# A nanobody against cyanophage Pam3 plug protein gp18

The target is the cyanophage baseplate Pam3 plug gp18 domain-containing protein.

Target sequence: MQAINLNPVPNQSIAFNVDGAYWQVHLFQSLAFVCADVTRNGVALVTGVRCFVGQPLIPYSYLSEPNFGNFVFDNEVDWRNFGTSCNLFYLEKKETEQFELLRLNGGASTV

Starting nanobody, numbered sequentially rather than by an antibody scheme: QVQLQESGGGLVQAGGSLRLSCAASGSISNFLRTGWYRQAPGKLRELVAAIYIFGDTIYADSVKGRFTISRDNAKNTVYLQMNSLKAEDTAVYYCNARDLSRYDDGEYWGQGTQVTVSS

Co-folded model of the target and the binder:
């Protein structure tokens, strides 16, 4: 998994290359929540999704068979703590799949 | 419910080393993040180091290269090896863990252990 560099501000747009793609992420405070817009190679995948700890930003069940990874916050989402106690990570497709299997199984080993 | 118990704190001279341990009362192998915070008097609590479910680690800039976090899933224990200690490392160190379970929003804290670095 790869850390995404965030600034402790209530609104930011960042762009980066990871996993062979160009990603754009817009994080913004909307009322009580931090929300995200995520674009991959110029294609908007999600718009205005609310960010919660441990919940992948991109709903795979909504996309037709994606061959890319996902993003996860590691702590309670608060822009004041970005880059310190609250960090955003990119998980590759296989890491995302393992992550979801562990969540569903309550952490039981499957192998 | 997981309980976290820190040990290994104490008084040490500057330049010295300590190893903190955090023993969990249950499995931590599925925890999204397990790590260490510290709080010095009059300061906000800050993240020192963390280890993630897939083994990746992060460190605060102030401890990078001096501190090492590690995990033993068989023992349900997380370690913080602190080398080249400085007076500014004096704080209460807290073990923290975030559960991956989709059925509860589990964040767990230890009671804290004092680390004092004398000059």
């Amino acid at each position: 998994m790869q850390a995404i560099n965030l600034n402790p501000v209530p609104n930011q747009s960042i762009a980066f290359n990871v996993d062979g793609a160009y990603w754009q992420v817009h994080l913004f405070q909307s009322l009580a929540f931090v929300c995200a817009d995520v674009t991959r190679n110029g294609v908007a995948l999600v718009t205005g999704v609310r960010c919660f700890v441990g919940q992948p930003l991109i709903p795979y069940s909504y996309l037709s068979e994606p061959n890319f990874g996902n993003f996860v916050f590691d702590n309670e989402v608060d822009w004041r703590n970005f880059g310190t106690s609250c960090n955003l990570f990119y998980l590759e497709k296989k890491e995302t799949e393992q992550f979801e299997l562990l969540r569903l199984n309550g952490g039981a080993s499957t192998v | 419910q997981v309980q976290l118990q820190e040990s290994g704190g104490g008084l040490v001279q500057a330049g010295g080393s300590l190893r903190l341990s955090c023993a969990a009362s249950g499995s931590i192998s599925n925890f999204l993040r397990t790590g260490w915070y510290r709080q010095a008097p009059g300061k906000l609590r800050e993240l020192v180091a963390a280890i993630y479910i897939f083994g990746d680690t992060i460190y605060a800039d102030s401890v990078k290269g001096r501190f090492t976090i590690s995990r033993d899933n068989a023992k349900n224990t997380v370690y913080l090896q602190m080398n080249s200690l400085k007076a500014e490392d004096t704080a209460v160190y807290y073990c923290n863990a975030r559960d991956l379970s989709r059925y509860d929003d589990g964040e767990y804290w230890g009671q804290g252990t004092q680390v004092t670095v004398s000059s």

All structures and outcomes here were computed, and none was measured in a laboratory.

## CDR3 and CDR1 around the target's Asp74 and Asn75

The first step changed the binder's Arg98 to Lys. This CDR3 arginine had packed against the target's Val53 and hydrogen-bonded to Asn75. The change was predicted to be highly unfavorable for binding, so the starting design remained the incumbent, the best so far. Lysine still bonded to Asn75 but left Val53, and the binder's Leu100 lost the target's Leu102 and Arg103. Arginine's broad, flat tip may have helped seat the loop.

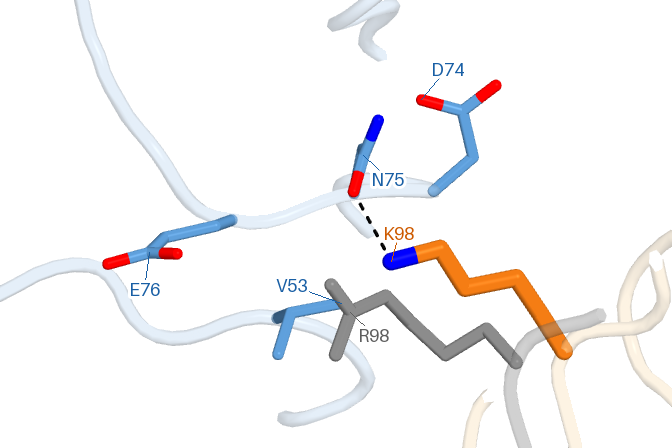
Arg98 to Lys near the target's Val53 and Asn75, with the old side chain gray, the new one orange and target residues blue. These views use one predicted model apiece and draw its polar contacts as dashes; some don't hold up in repeat predictions, and the text doesn't count them.

The next step combined Arg98 to Lys with Leu32 to Gln in CDR1, where leucine had rested on the target's Asp74 and Phe99. Per the model, the pair probably lowered affinity sharply. No reliable complex emerged. Because the lysine had already done badly alone, glutamine's share was unknown.

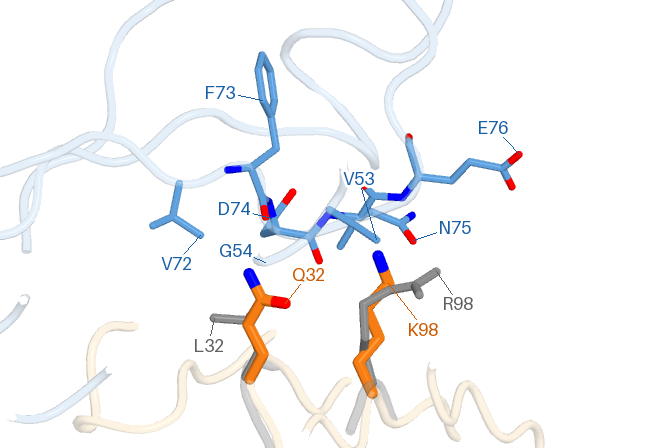
Leu32 to Gln and Arg98 to Lys, with the target's Val53, Asp74 and Asn75.

## CDR2 on the target's Met1 and Phe89

The binder's Tyr52 was then changed to Thr. Tyrosine had packed on the target's Met1, Asp74 and Phe89 and hydrogen-bonded to Asp74. The variant was expected to bind far less tightly than the incumbent. The model could not place it with confidence, perhaps because threonine was too short to span that patch.

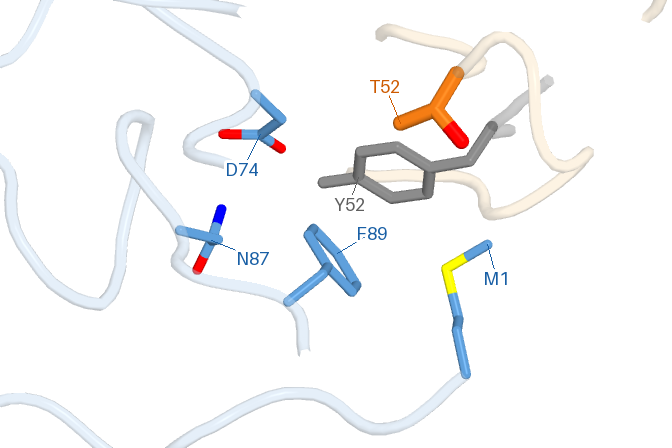
Tyr52 to Thr beside the target's Met1, Asp74 and Phe89.

## CDR3 near the target's Val53 and Gly107

Next came Asp105 to Leu, at a CDR3 position that had made no consistent target contact. This improved predicted affinity, and the variant became the incumbent. Leucine lay against the target's Val53 and Gly54, although the binder's Arg102 left the target's Arg103. A nonpolar side chain likely suited this small nonpolar patch better than a carboxylate, which is costly to strip of water.

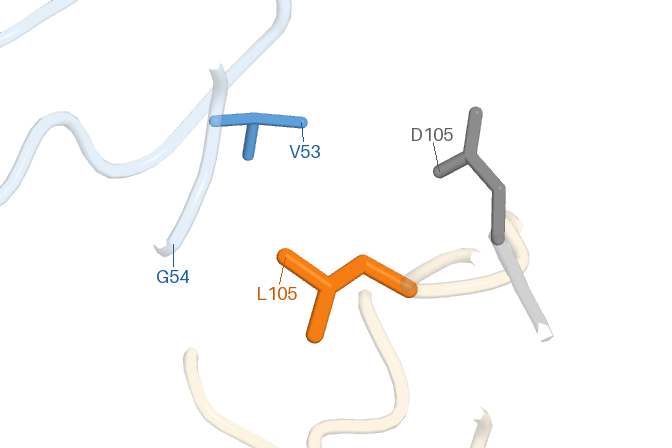
Asp105 to Leu beside the target's Val53 and Gly54.

With Leu105 in place, Arg98 to Lys was tried again. The arginine now had a salt bridge to the target's Glu76, besides its contacts with Val53 and Asn75. The computed result was a large regression from the incumbent. Lysine held Asn75 but neither Val53 nor Glu76, suggesting that positive charge could not substitute for arginine's reach and shape.

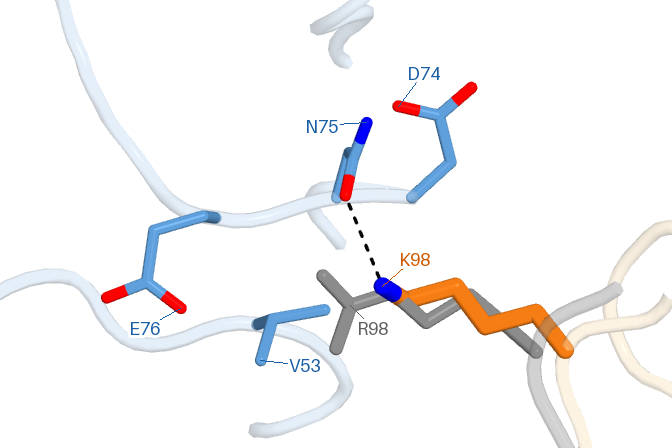
Arg98 to Lys with the target's Val53, Asn75 and Glu76.

The following step changed the binder's Ser101, whose backbone had hydrogen-bonded to that of the target's Gly107, to Asn. The variant's predicted binding paralleled the incumbent's, and it was not kept. Asn101 had no steady partner, but the binder's Asn30 picked up Gly107 and its Tyr37 bonded to the target's Asn75, which may have offset the loss.

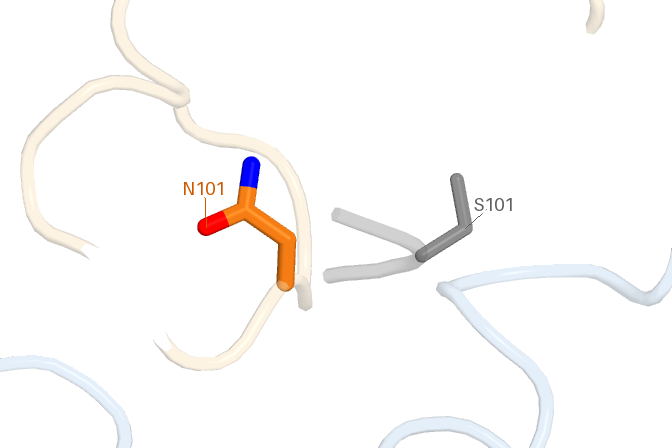
Ser101 to Asn, with no target residue close enough to be drawn.

## CDR2 near Met1 and CDR3 on the target's helix

Asp56 to Phe and Leu100 to Glu were made together. The binder's Asp56 had touched the target's Met1 and hydrogen-bonded to its backbone, while Leu100 had packed on Phe99, Leu102 and Arg103 in the target's helix. The pair was computed to be very unfavorable for binding. No dependable pose resulted. A charge against Phe99 and Leu102 was a plausible cause, but the bulky ring at 56 could also have contributed.

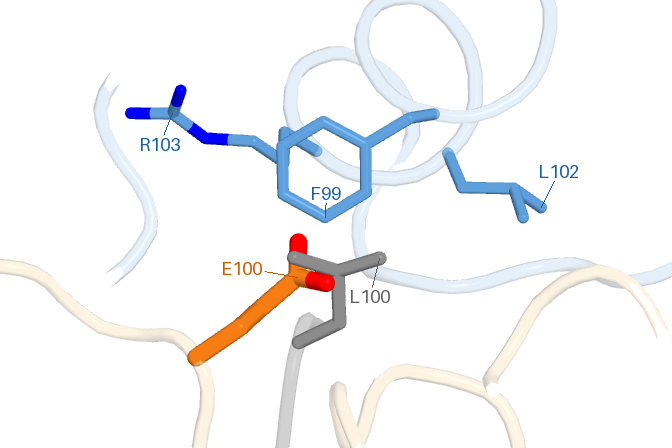
Leu100 to Glu facing the target's Phe99, Leu102 and Arg103.

Another step changed the binder's Tyr52, still on the target's Met1, Asp74 and Phe89, to Lys. According to the model, this probably reduced affinity greatly. The binder had no convincing placement. Lysine had length and might have paired with Asp74, but its charge presumably sat poorly between Met1 and Phe89.

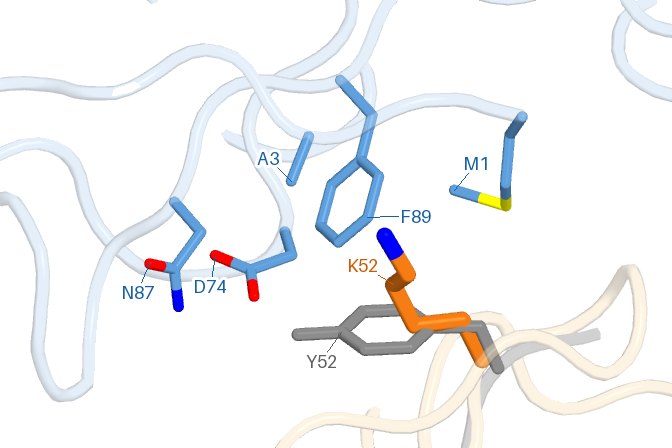
Tyr52 to Lys near the target's Met1, Asp74 and Phe89.

Asp56 to Thr was then paired with Leu100 to Val, again replacing the binder residues on the target's Met1 and helix. This variant was expected to bind more tightly than the incumbent, and both changes were carried forward. Each new residue kept its predecessor's contacts, and the binder's Tyr37 gained a hydrogen bond to the target's Asn75. Removing a charge near Met1 or fitting a smaller nonpolar group against the helix might have helped, but neither was tested alone.

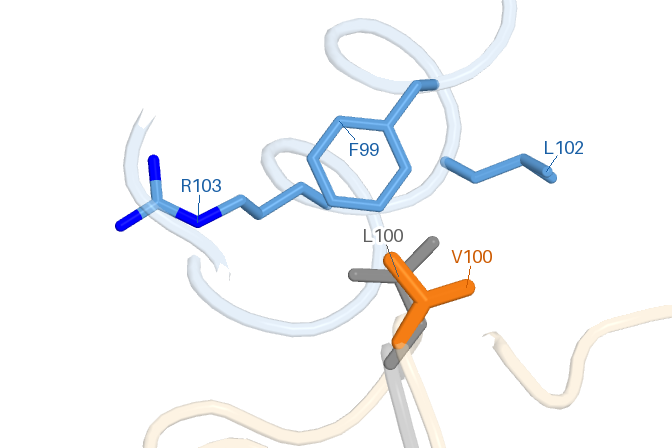
Leu100 to Val against the target's Phe99, Leu102 and Arg103.

## CDR1, CDR2 and CDR3 along the helix and beyond

In CDR1, Asn30, which had only grazed the target's Leu102, was changed to Arg. Predicted affinity stayed about as it was, and the incumbent stood. Arginine merely brushed the target's Asn105 and Gly106, so this edge position probably contributed little with either side chain.

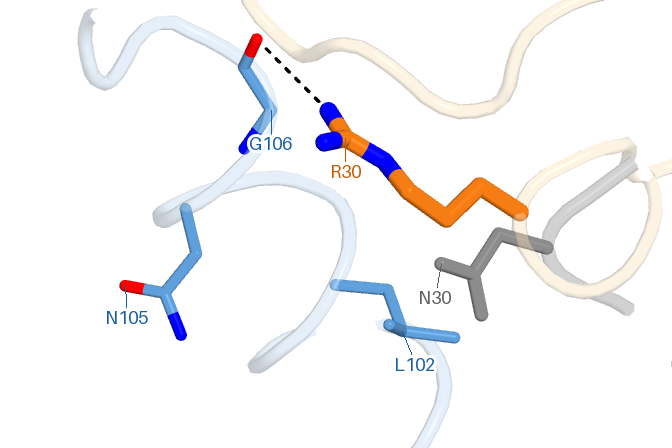
Asn30 to Arg near the target's Leu102, Asn105 and Gly106.

The next step joined Phe54 to Met with Tyr103 to Gly. The CDR2 phenylalanine had packed on the target's Met1, Leu91, Glu95 and Gln98, whereas the CDR3 tyrosine had no stable contact. The modelled outcome was a steep regression from the incumbent. Met54 lost Leu91, the binder's Leu47 left the target's Ser85, and Gly103 scarcely reached the target's Arg103. Poorer filling at 54 or a floppier CDR3 could have been responsible.

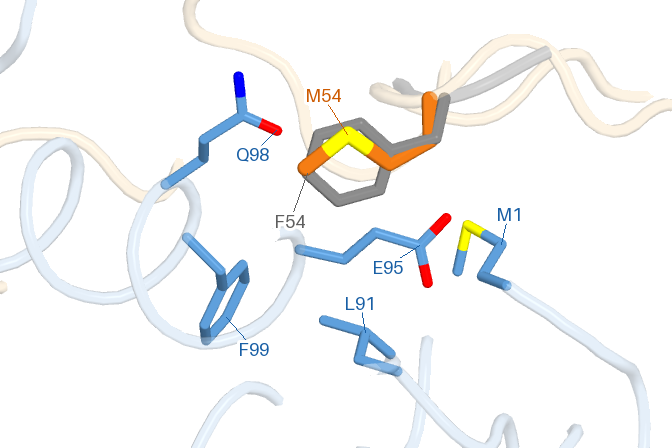
Phe54 to Met among the target's Met1, Leu91, Glu95 and Gln98.

Val100 to Lys and Tyr103 to Thr followed. The binder's valine had sat on the target's Phe99, Leu102 and Arg103, and the tyrosine still lacked a steady partner. In predicted binding, the variant badly underperformed the incumbent. The model found no trustworthy arrangement. Lysine would have brought a positive charge to a largely nonpolar patch beside the target's Arg103, making it the likelier cause, though this step could not separate the changes.

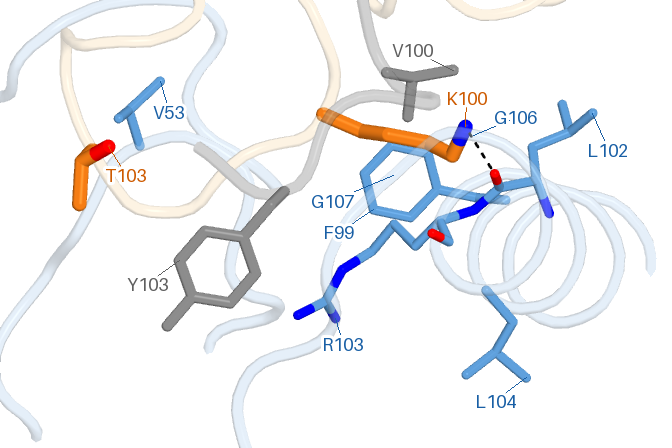
Val100 to Lys and Tyr103 to Thr, with the target's Phe99, Leu102 and Arg103.

Phe54 to Met was next combined with Asn30 to Lys. The binder's ring had lain on the target's Met1, Leu91, Glu95 and Gln98, and its asparagine had hardly met Leu102. The combination was predicted to be strongly unfavorable for binding. Lys30 reached the target's Gly107, but Met54 lost Leu91 and Gln98, and the binder's Val100 slipped off Leu102. Both Met54 variants had thus lost Leu91, pointing to a need for the ring, although neither isolated it.

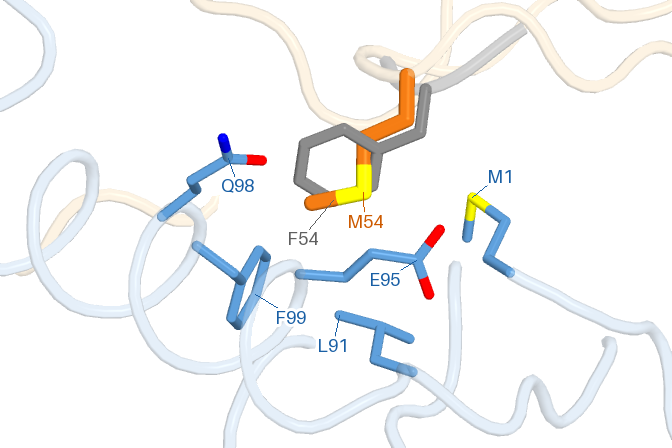
Phe54 to Met with the target's Leu91, Glu95 and Gln98.

## CDR2 beside Phe89 and the middle of CDR3

The binder's Tyr52 was changed to Met, replacing the ring on the target's Met1, Asp74 and Phe89 and the hydroxyl bonded to Asp74. Per the model, this probably boosted affinity, and the variant took over as incumbent. Methionine kept the same packing partners without the hydrogen bond, so that bond was evidently dispensable. Given the threonine and lysine results, the site seemed to need a large, uncharged side chain, and flexible methionine may have fitted more snugly.

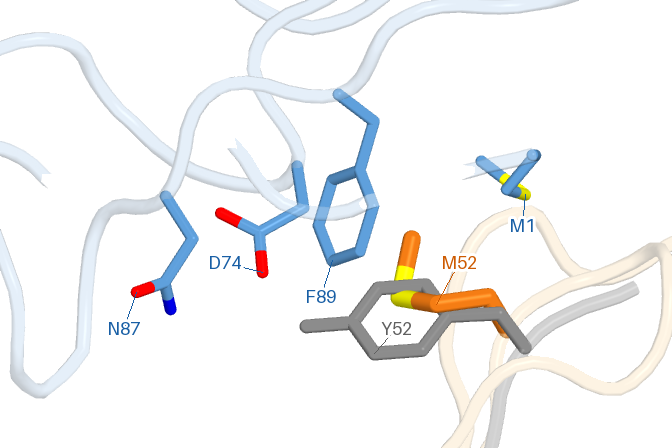
Tyr52 to Met against the target's Met1, Asp74 and Phe89.

Tyr103 to Thr was then made alone, at a binder position still without lasting target contact. The variant was expected to bind about as well as the incumbent and was not adopted. Threonine found no partner either, and the binder's Arg102 came near the target's like-charged Arg103 without evident cost. This tolerance suggested that Lys100 had caused the earlier pair's decline.

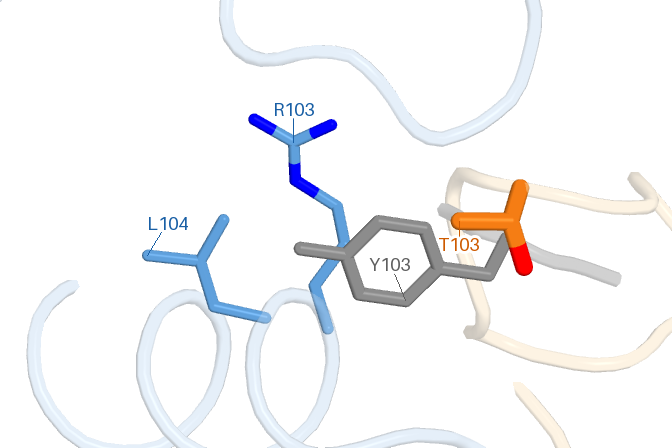
Tyr103 to Thr near the target's Arg103 and Leu104.

The binder's Thr56 was changed to Leu. Threonine had hydrogen-bonded to the backbone of the target's Met1 and packed on Met1 and Phe89. The change left predicted affinity essentially as it was, so threonine stayed. Leucine gave up the bond but added contact with the target's Gln2, apparently an even trade.

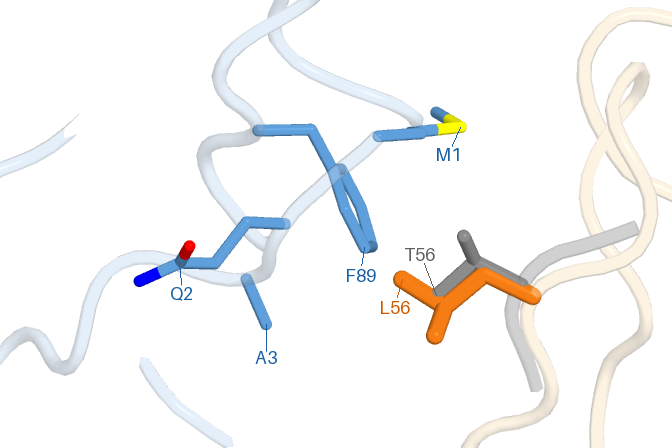
Thr56 to Leu beside the target's Met1, Gln2 and Phe89.

## The whole interface

The best design carried Tyr52 to Met, Asp56 to Thr, Leu100 to Val and Asp105 to Leu. It had a confidently modelled interface and was predicted to bind far better than the starting nanobody.

Final sequence: QVQLQESGGGLVQAGGSLRLSCAASGSISNFLRTGWYRQAPGKLRELVAAIMIFGTTIYADSVKGRFTISRDNAKNTVYLQMNSLKAEDTAVYYCNARDVSRYDLGEYWGQGTQVTVSS

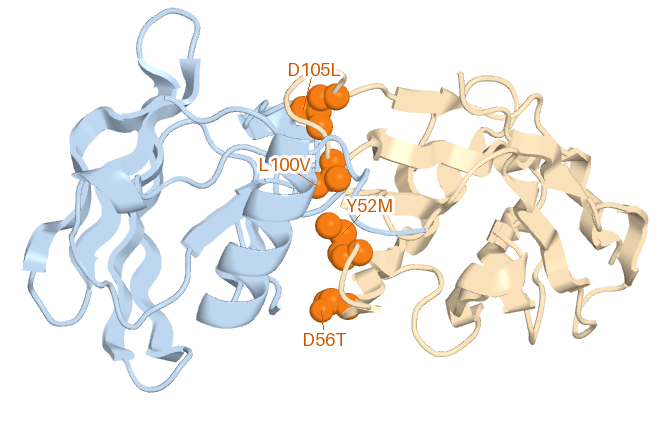
The final complex, with the target pale blue, the binder pale orange and side chains that differ from the start as orange spheres.

The predictions favored uncharged packing over most of the positions tested. On the binder, that meant a long nonpolar side chain at 52 against the target's Met1 and Phe89, probably an aromatic ring at 54 reaching Leu91, and a compact aliphatic residue at 100 on Phe99 and Leu102. Leucine was preferred to aspartate at 105, although its contact with the target's Val53 did not persist in the final model.

The polar part centered on the target's Asp74 and Asn75, where the binder needed arginine rather than lysine at 98. The binder's Arg33, salt-bridged to Asp74, and Tyr37, bonded to Asn75, also contributed contacts but were never varied. Binder positions 30, 56, 101 and 103 tolerated some substitution. The models argued against a short or charged residue at 52 and, less directly, against methionine at 54 or either charge at 100.